User: The target is a glutamyl-tRNA amidotransferase from Candidatus Roizmanbacteria, possibly just one domain of it. What site does this 77-residue minibinder address?

Target: MSKFQCPIFEFCHWDLELYLTFDIGYWGFLCYTYFMLRQQIQADIIRFAKEKKQQEVEVLRGIFSAIKNQEIELKRELNDEEVIKILKKYTKDLKEANEMFEVGGRDDLIEQNNSEIEIVSVYMPPELSDEEIEKTVRTVLEKMPDEKNVGRLIGLSVKELAGGADGSRVAEIVRKIVN

Starting binder: SEEREIILNELFDLMAKGNPRARAAARKIAKKLMARDDDDDGIEEILEAAARMVERAARNDGDVDDEDEDRALRLLQ

Co-folded model of the target and the binder:
Amino acid sequence: MSKFQCPIFEFCHWDLELYLTFDIGYWGFLCYTYFMLRQQIQADIIRFAKEKKQQEVEVLRGIFSAIKNQEIELKRELNDEEVIKILKKYTKDLKEANEMFEVGGRDDLIEQNNSEIEIVSVYMPPELSDEEIEKTVRTVLEKMPDEKNVGRLIGLSVKELAGGADGSRVAEIVRKIVN
Amino acid sequence: SEEREIILNELFDLMAKGNPRARAAARKIAKKLMARDDDDDGIEEILEAAARMVERAARNDGDVDDEDEDRALRLLQ
Repeated sequence: MSKFQCPIFEFCHWDLELYLTFDIGYWGFLCYTYFMLRQQIQADIIRFAKEKKQQEVEVLRGIFSAIKNQEIELKRELNDEEVIKILKKYTKDLKEANEMFEVGGRDDLIEQNNSEIEIVSVYMPPELSDEEIEKTVRTVLEKMPDEKNVGRLIGLSVKELAGGADGSRVAEIVRKIVN
Repeated sequence: SEEREIILNELFDLMAKGNPRARAAARKIAKKLMARDDDDDGIEEILEAAARMVERAARNDGDVDDEDEDRALRLLQ
């Protein structure tokens, strides 16, 4: 960790500015900056249990169990970046399962998984939109206007997006543009 | 094959309703089973191992036994 004791404005400042650019005064920030994703998830399990939202409770308990297991291995609490990686893996596994469910004709299970993905998405930074992905793909095409290998275009586009989008989404958009 | 479809659907149910460990194990087995042909040698043993894992997970409230998972995954390699 940096030698800076975070005075509230130096280390945490950009998170607050991104989130609160508009609505509340600087001192309102202070209550908001002390929440971490790990603590937010833990608190939300209690809140959703009081609200009797059992699906949300079950999803978040499973995620928090994964967090705790990794904290035991590392012998420290996870930071937000590490929690986000767990959330991304959880979401990726559900989307992969949906691909299998589609082949098996199990739309009921796809609907259930999509509900879980929506619950998890609240704690994650937003994925790039299809428009943002398309813009990047078109930029790659402009650099290589004669490229006809769809797989190479997909790979370069995924690299250019730096993990901001799932490869299957990128592939779908590339095929749409090349057609 | 009808037996393959039955076991795949049982694996799919486990993938959706099991605890996180059971969901992960069922996903791995289902993915490998879907990649195999019905005529592949040893498919019957893989289906038997998968069926045993699913049946025991149902009795254990969705929890998968480590030995059942390891056996099934070894057969799929």

Model: The site is mostly helical. The target's Ala97, Met100, Phe101, Val103 and Leu109 form a nonpolar patch, bordered by Tyr90, Gln112 and the charged Lys89, Asp93, Glu96, Arg106 and Glu116.

The binder's first helix lays Phe12, Met15 and Ala16 on the patch, while Asn9 and Asp13 engage target Arg106. Its second helix adds Met34 to the patch and points Arg23, Arg27 and Lys31 at the acidic residues. All structures here are modelled, and every effect on binding comes from a calculation rather than an experiment.

User: The first trial is Arg23Phe, in the binder's second helix. What happens?

Model: It is predicted to be neutral. Arginine forms a hydrogen bond with target Tyr90 and a salt bridge with Glu116, whereas phenylalanine rests against Asp93, Leu94 and Ala97. Target Glu96 also switches its salt bridge from binder Lys31 to Arg27. New packing may offset the lost polar contacts. The starting binder remains the best design so far.

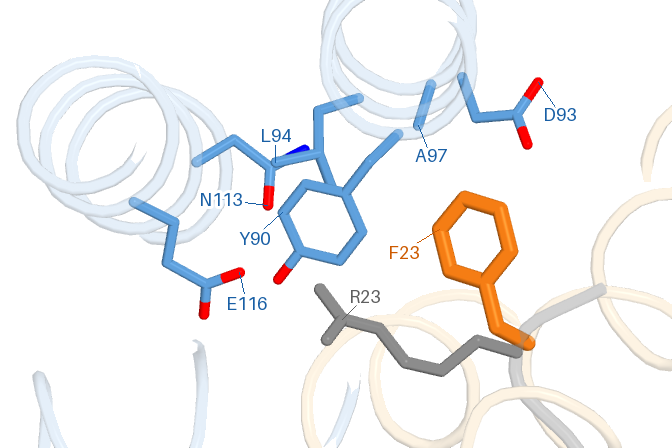
Arg23Phe near target Tyr90, Asp93, Leu94, Ala97 and Glu116, with the old side chain gray, the new one orange and target residues blue. These views use one predicted model apiece and draw its polar contacts as dashes; the text follows the consensus of the predictions, so the two can differ.

User: What about Met34Tyr, further along that helix?

Model: That brings a large predicted loss, so Met34 stays. Both side chains lie against target Met100 and Val103, but with tyrosine, binder Arg27 loses its contact with Met100. A rigid ring may fit less well than flexible methionine, though the contacts hardly explain so large a drop.

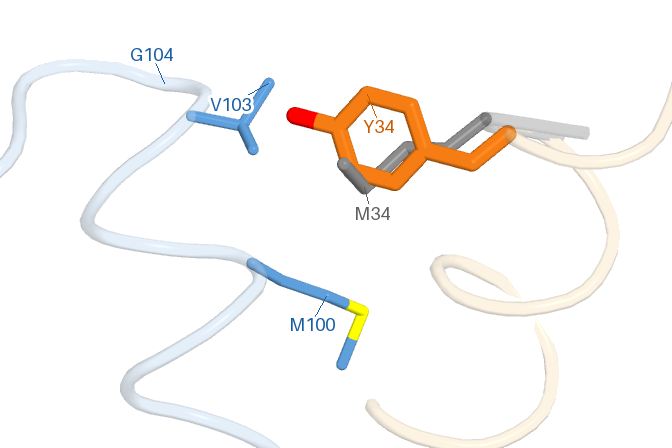
Met34Tyr beside target Met100, Val103 and Gly104.

User: And Val54Leu, in the third helix?

Model: No change is predicted, and valine is kept. Neither residue makes lasting contact with the target, so the extra carbon probably has nothing to offer the interface.

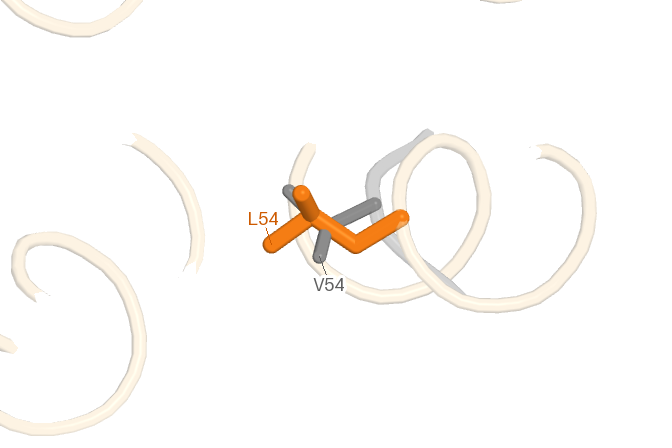
Val54Leu, with no target residue close enough to show.

User: How does Asn9Gln fare in the first helix?

Model: The edit is predicted to be neutral and is set aside. Asparagine hydrogen-bonds to target Arg106. The longer glutamine keeps that bond, leans against Arg106 and reaches the backbone of target Gly104 with another hydrogen bond. The cost of ordering a more flexible side chain may cancel those additions.

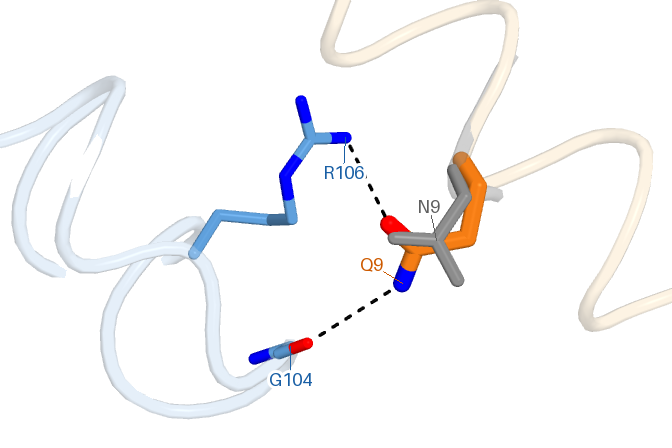
Asn9Gln with target Gly104 and Arg106.

User: One turn along, what does Asp13Glu do?

Model: There is no predicted gain or loss, and Asp13 stays. Either acid forms a salt bridge with target Arg106, suggesting that charge matters more than length. Glutamate also comes near the like-charged target Asp108, with no evident net penalty.

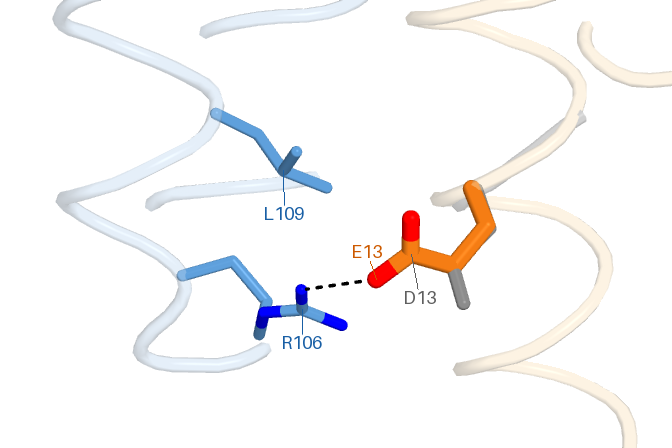
Asp13Glu with target Arg106 and Leu109.

User: What comes of Ile29Val, in the second helix?

Model: It is predicted to be neutral. Although this helix meets the target, neither residue at this position does so consistently, which may be why trimming a carbon matters little. Ile29 is retained.

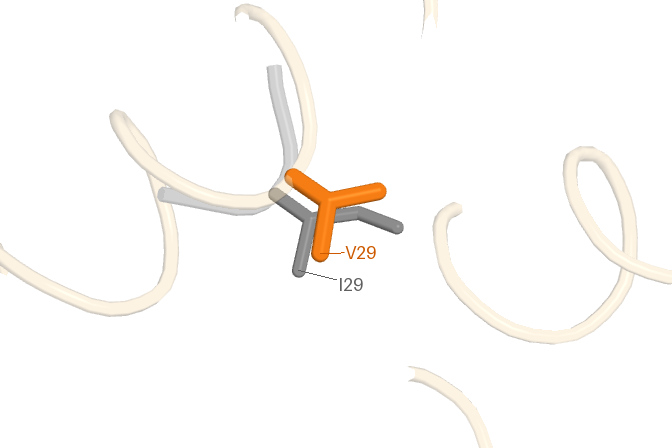
Ile29Val, with no target residue within drawing range.

User: And Arg27Val, on the same helix?

Model: This edit is predicted to be deleterious and is dropped. Arginine lies against target Asp93 and Met100 and forms a salt bridge with Asp93, despite the nearby positive Lys89. Valine keeps only the Met100 contact. Elsewhere, binder Arg23 loses its hydrogen bond to target Tyr90, while binder Phe12 gains contact with Gly104. The likely cost is that a short, uncharged side chain cannot pair with the acidic border.

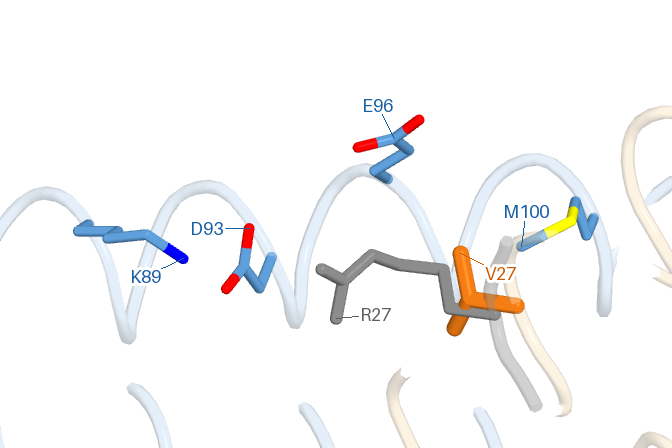
Arg27Val among target Lys89, Asp93, Glu96 and Met100.

User: What does Pro20Tyr do, early in the second helix?

Model: The prediction is essentially unchanged, so proline stays. Proline has no persistent target contact, while tyrosine reaches Gly62, Ala66 and Tyr90, and binder Ala16 picks up target Phe101. Covering more surface does not by itself improve predicted binding.

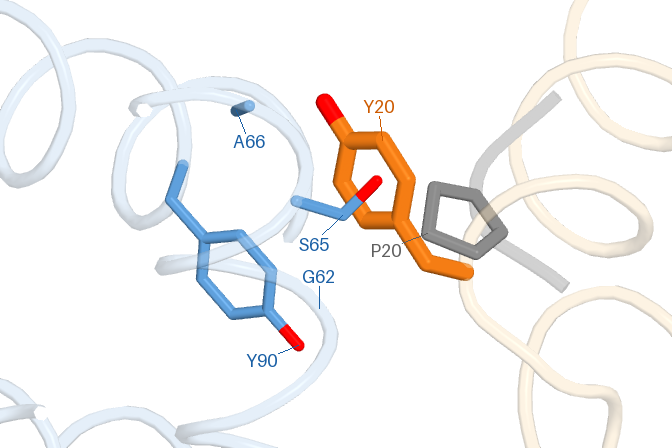
Pro20Tyr with target Gly62, Ser65, Ala66 and Tyr90.

User: What about Asp66Arg, in the fourth helix?

Model: It gives a predicted gain, and the best design so far now carries Arg66. Neither residue has a stable contact with the target, so the contacts do not explain the result. Reversing a charge in this acidic stretch of the binder might alter its fold or its longer-range electrostatics, but that is conjecture.

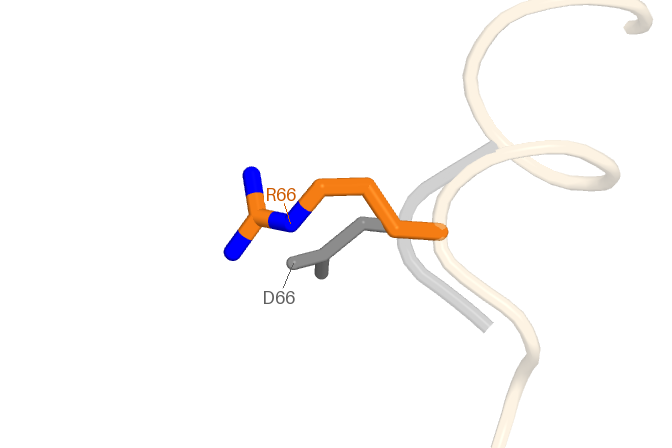
Asp66Arg, with no target residue near enough to appear.

User: From there, how does Arg27Tyr fare?

Model: The result is a predicted loss, and Arg27 stays. Tyrosine still touches target Met100 and hydrogen-bonds to Glu96, but gives up the packing and salt bridge with Asp93. Since both a small and a large uncharged replacement do worse, pairing with Asp93 probably matters more than filling the space.

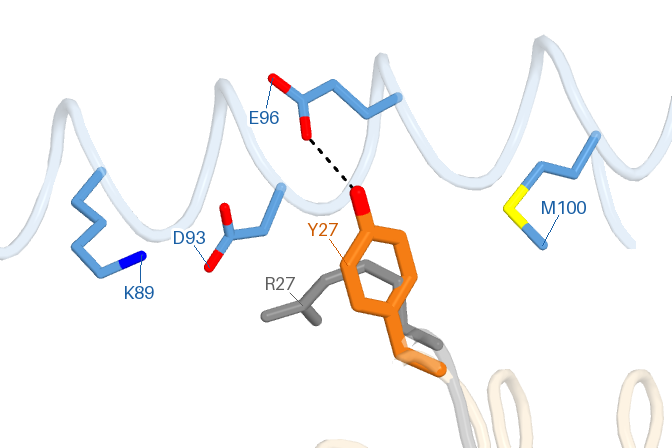
Arg27Tyr among target Lys89, Asp93, Glu96 and Met100.

User: What does Asn9Gln do with Arg66 present?

Model: Again it is predicted to be neutral. As before, glutamine preserves the hydrogen bond to target Arg106, adds packing there and bonds to the Gly104 backbone. Either amide seems adequate, and Asn9 remains.

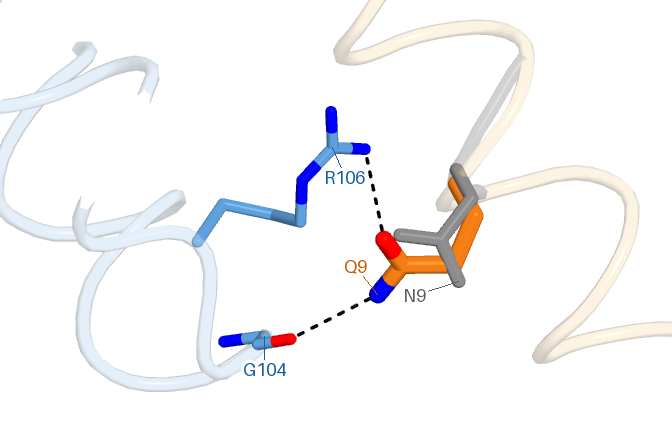
Asn9Gln beside target Gly104 and Arg106.

User: And Asp13Glu on this background?

Model: Predicted binding holds level, so aspartate is kept. The salt bridge to target Arg106 survives the longer side chain, again suggesting that either carboxylate serves.

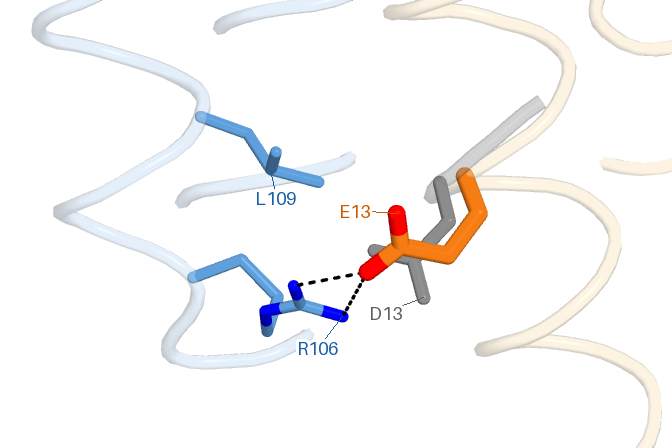
Asp13Glu beside target Arg106 and Leu109.

User: What happens with Phe12Leu, in the first helix?

Model: It is predicted to be deleterious, and Phe12 stays. Phenylalanine spans target Met100 and Phe101, while leucine reaches only Phe101. Binder Arg27 also stops packing against target Asp93 and Met100. Leucine is still hydrophobic, so the broader ring is probably needed to cover the patch and support the neighbouring contacts.

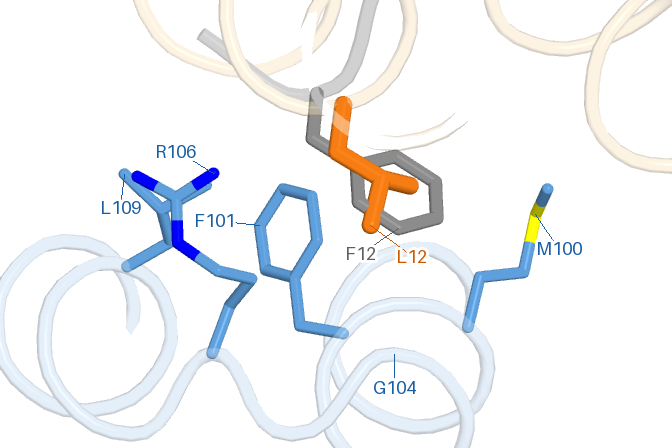
Phe12Leu with target Met100, Phe101, Gly104, Arg106 and Leu109.

User: How about Pro20Leu?

Model: This edit is predicted to be beneficial, and Leu20 joins Arg66 in the best design so far. Proline only grazes target Gly62, whereas leucine settles against Tyr90. Binder Arg27 also gains packing and a salt bridge with target Glu96. Tyrosine at position 20 reached Tyr90 without a gain, so leucine's smaller aliphatic shape or the added Arg27 contacts may make the difference. The comparison is imperfect, because the tyrosine design lacked Arg66.

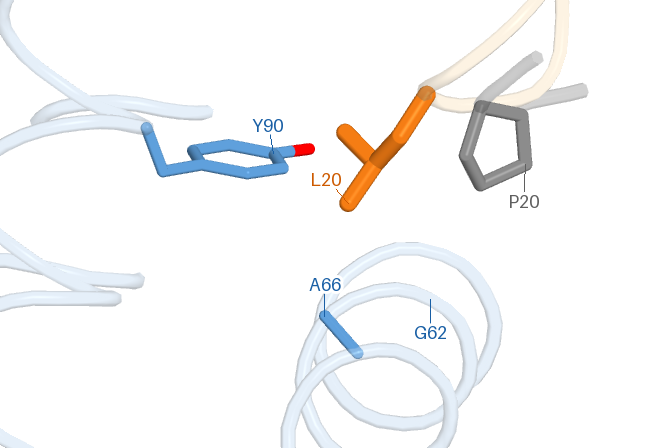
Pro20Leu with target Gly62, Ala66 and Tyr90.

User: With both edits in place, what does Val54Leu do?

Model: It makes no appreciable predicted difference. Position 54 still does not engage the target with either side chain, and valine stays.

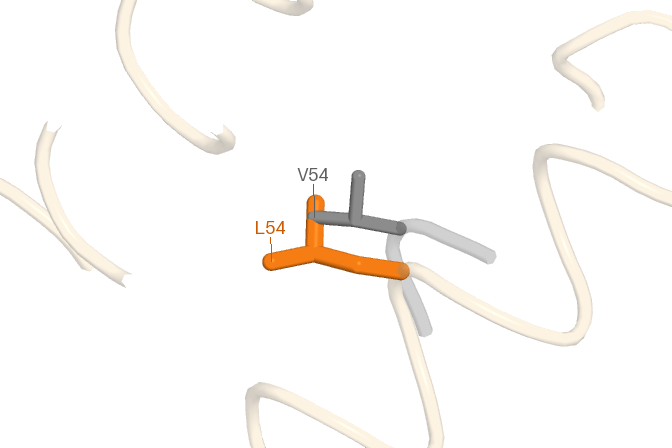
Val54Leu, without any target residue close enough to draw.

User: And Lys17Phe, in the first helix?

Model: The predicted effect is neutral, so Lys17 is retained. Lysine only brushes target Leu109 and Gln112. Phenylalanine sits more fully against both, but the backbone hydrogen bond from binder Ala16 to target Gln112 disappears. The added packing and the lost bond may balance out.

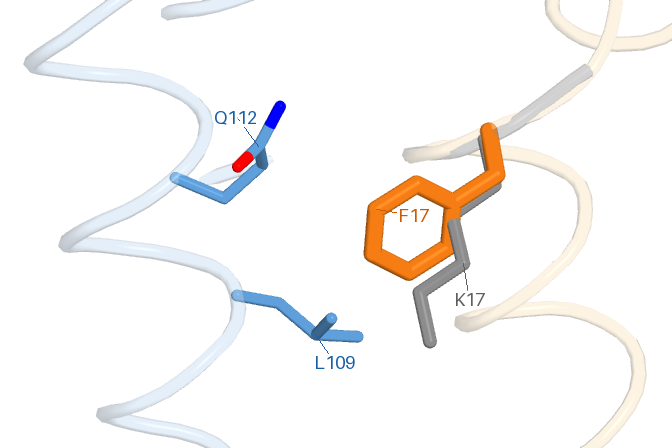
Lys17Phe beside target Leu109 and Gln112.

User: What follows from Lys31Arg, in the second helix?

Model: Neither a gain nor a loss is predicted, and lysine stays. Both residues form a salt bridge with target Glu96, which appears to accept either positive group.

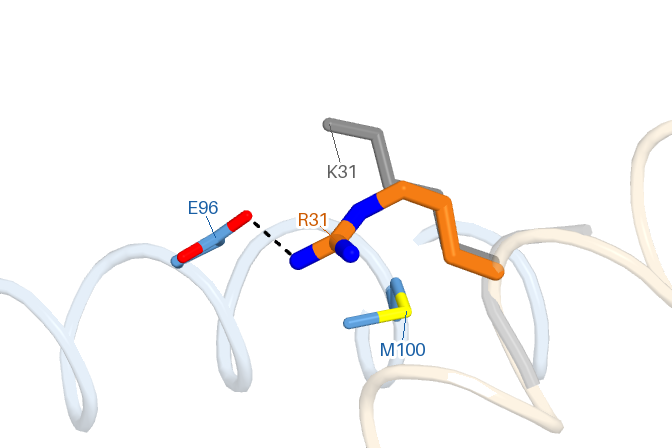
Lys31Arg with target Glu96 and Met100.

User: And the opposite swap, Arg23Lys?

Model: It is predicted to be neutral, leaving Arg23 in place. Lysine maintains arginine's salt bridge to target Glu116. Phenylalanine was also tolerated here through different contacts, so this position seems to have more than one workable chemistry.

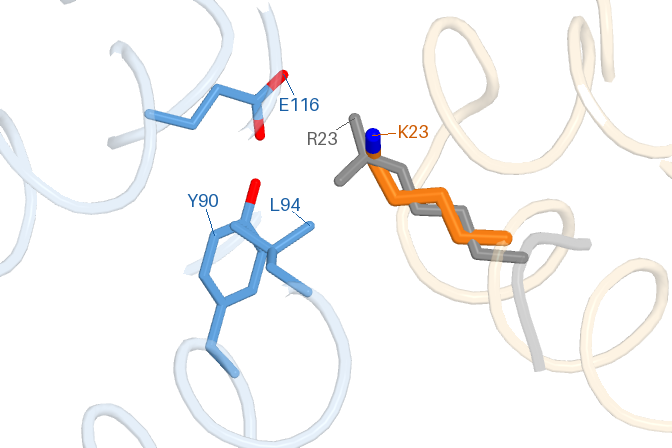
Arg23Lys near target Tyr90, Leu94 and Glu116.

User: Which design is best overall?

Model: The one carrying Asp66Arg and Pro20Leu. It shows a predicted gain over the start and its interface is modelled with confidence, though whether it really binds is unknown.

Final binder: SEEREIILNELFDLMAKGNLRARAAARKIAKKLMARDDDDDGIEEILEAAARMVERAARNDGDVDREDEDRALRLLQ

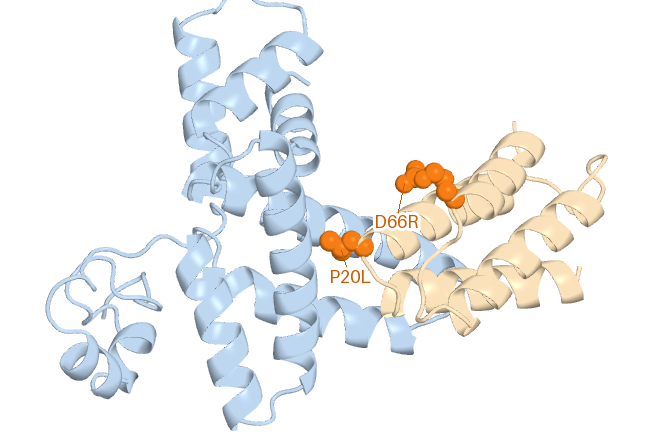
The whole final complex, with the target pale blue, the binder pale orange and the changed side chains, Leu20 and Arg66, as orange spheres.

User: What does this target want from a binder?

Model: The predictions favor a nonpolar centre with complementary charges around it. Binder Phe12, Met15, Ala16 and Met34 cover the patch around target Met100 and Phe101. An aromatic ring is preferred over leucine at 12, and flexible methionine strongly over tyrosine at 34, while positions 15 and 16 are untested. Leucine at 20 extends the packing to target Tyr90.

At the border, the predictions favor a long, positive side chain at binder position 27, where arginine pairs with target Asp93 and Glu96. Other binder positions are more forgiving: either amide at 9 and either acid at 13 for target Arg106, lysine or arginine at 31 for Glu96, and either of those or phenylalanine at 23. Away from the interface, arginine is favored over aspartate at 66, for unclear reasons.

The edits to avoid are those that shrink Phe12, put a bulky ring at 34 or remove the charge at 27. Extra contacts at the edge, like those of binder Gln9, Phe17 or Tyr20, do not guarantee a predicted gain.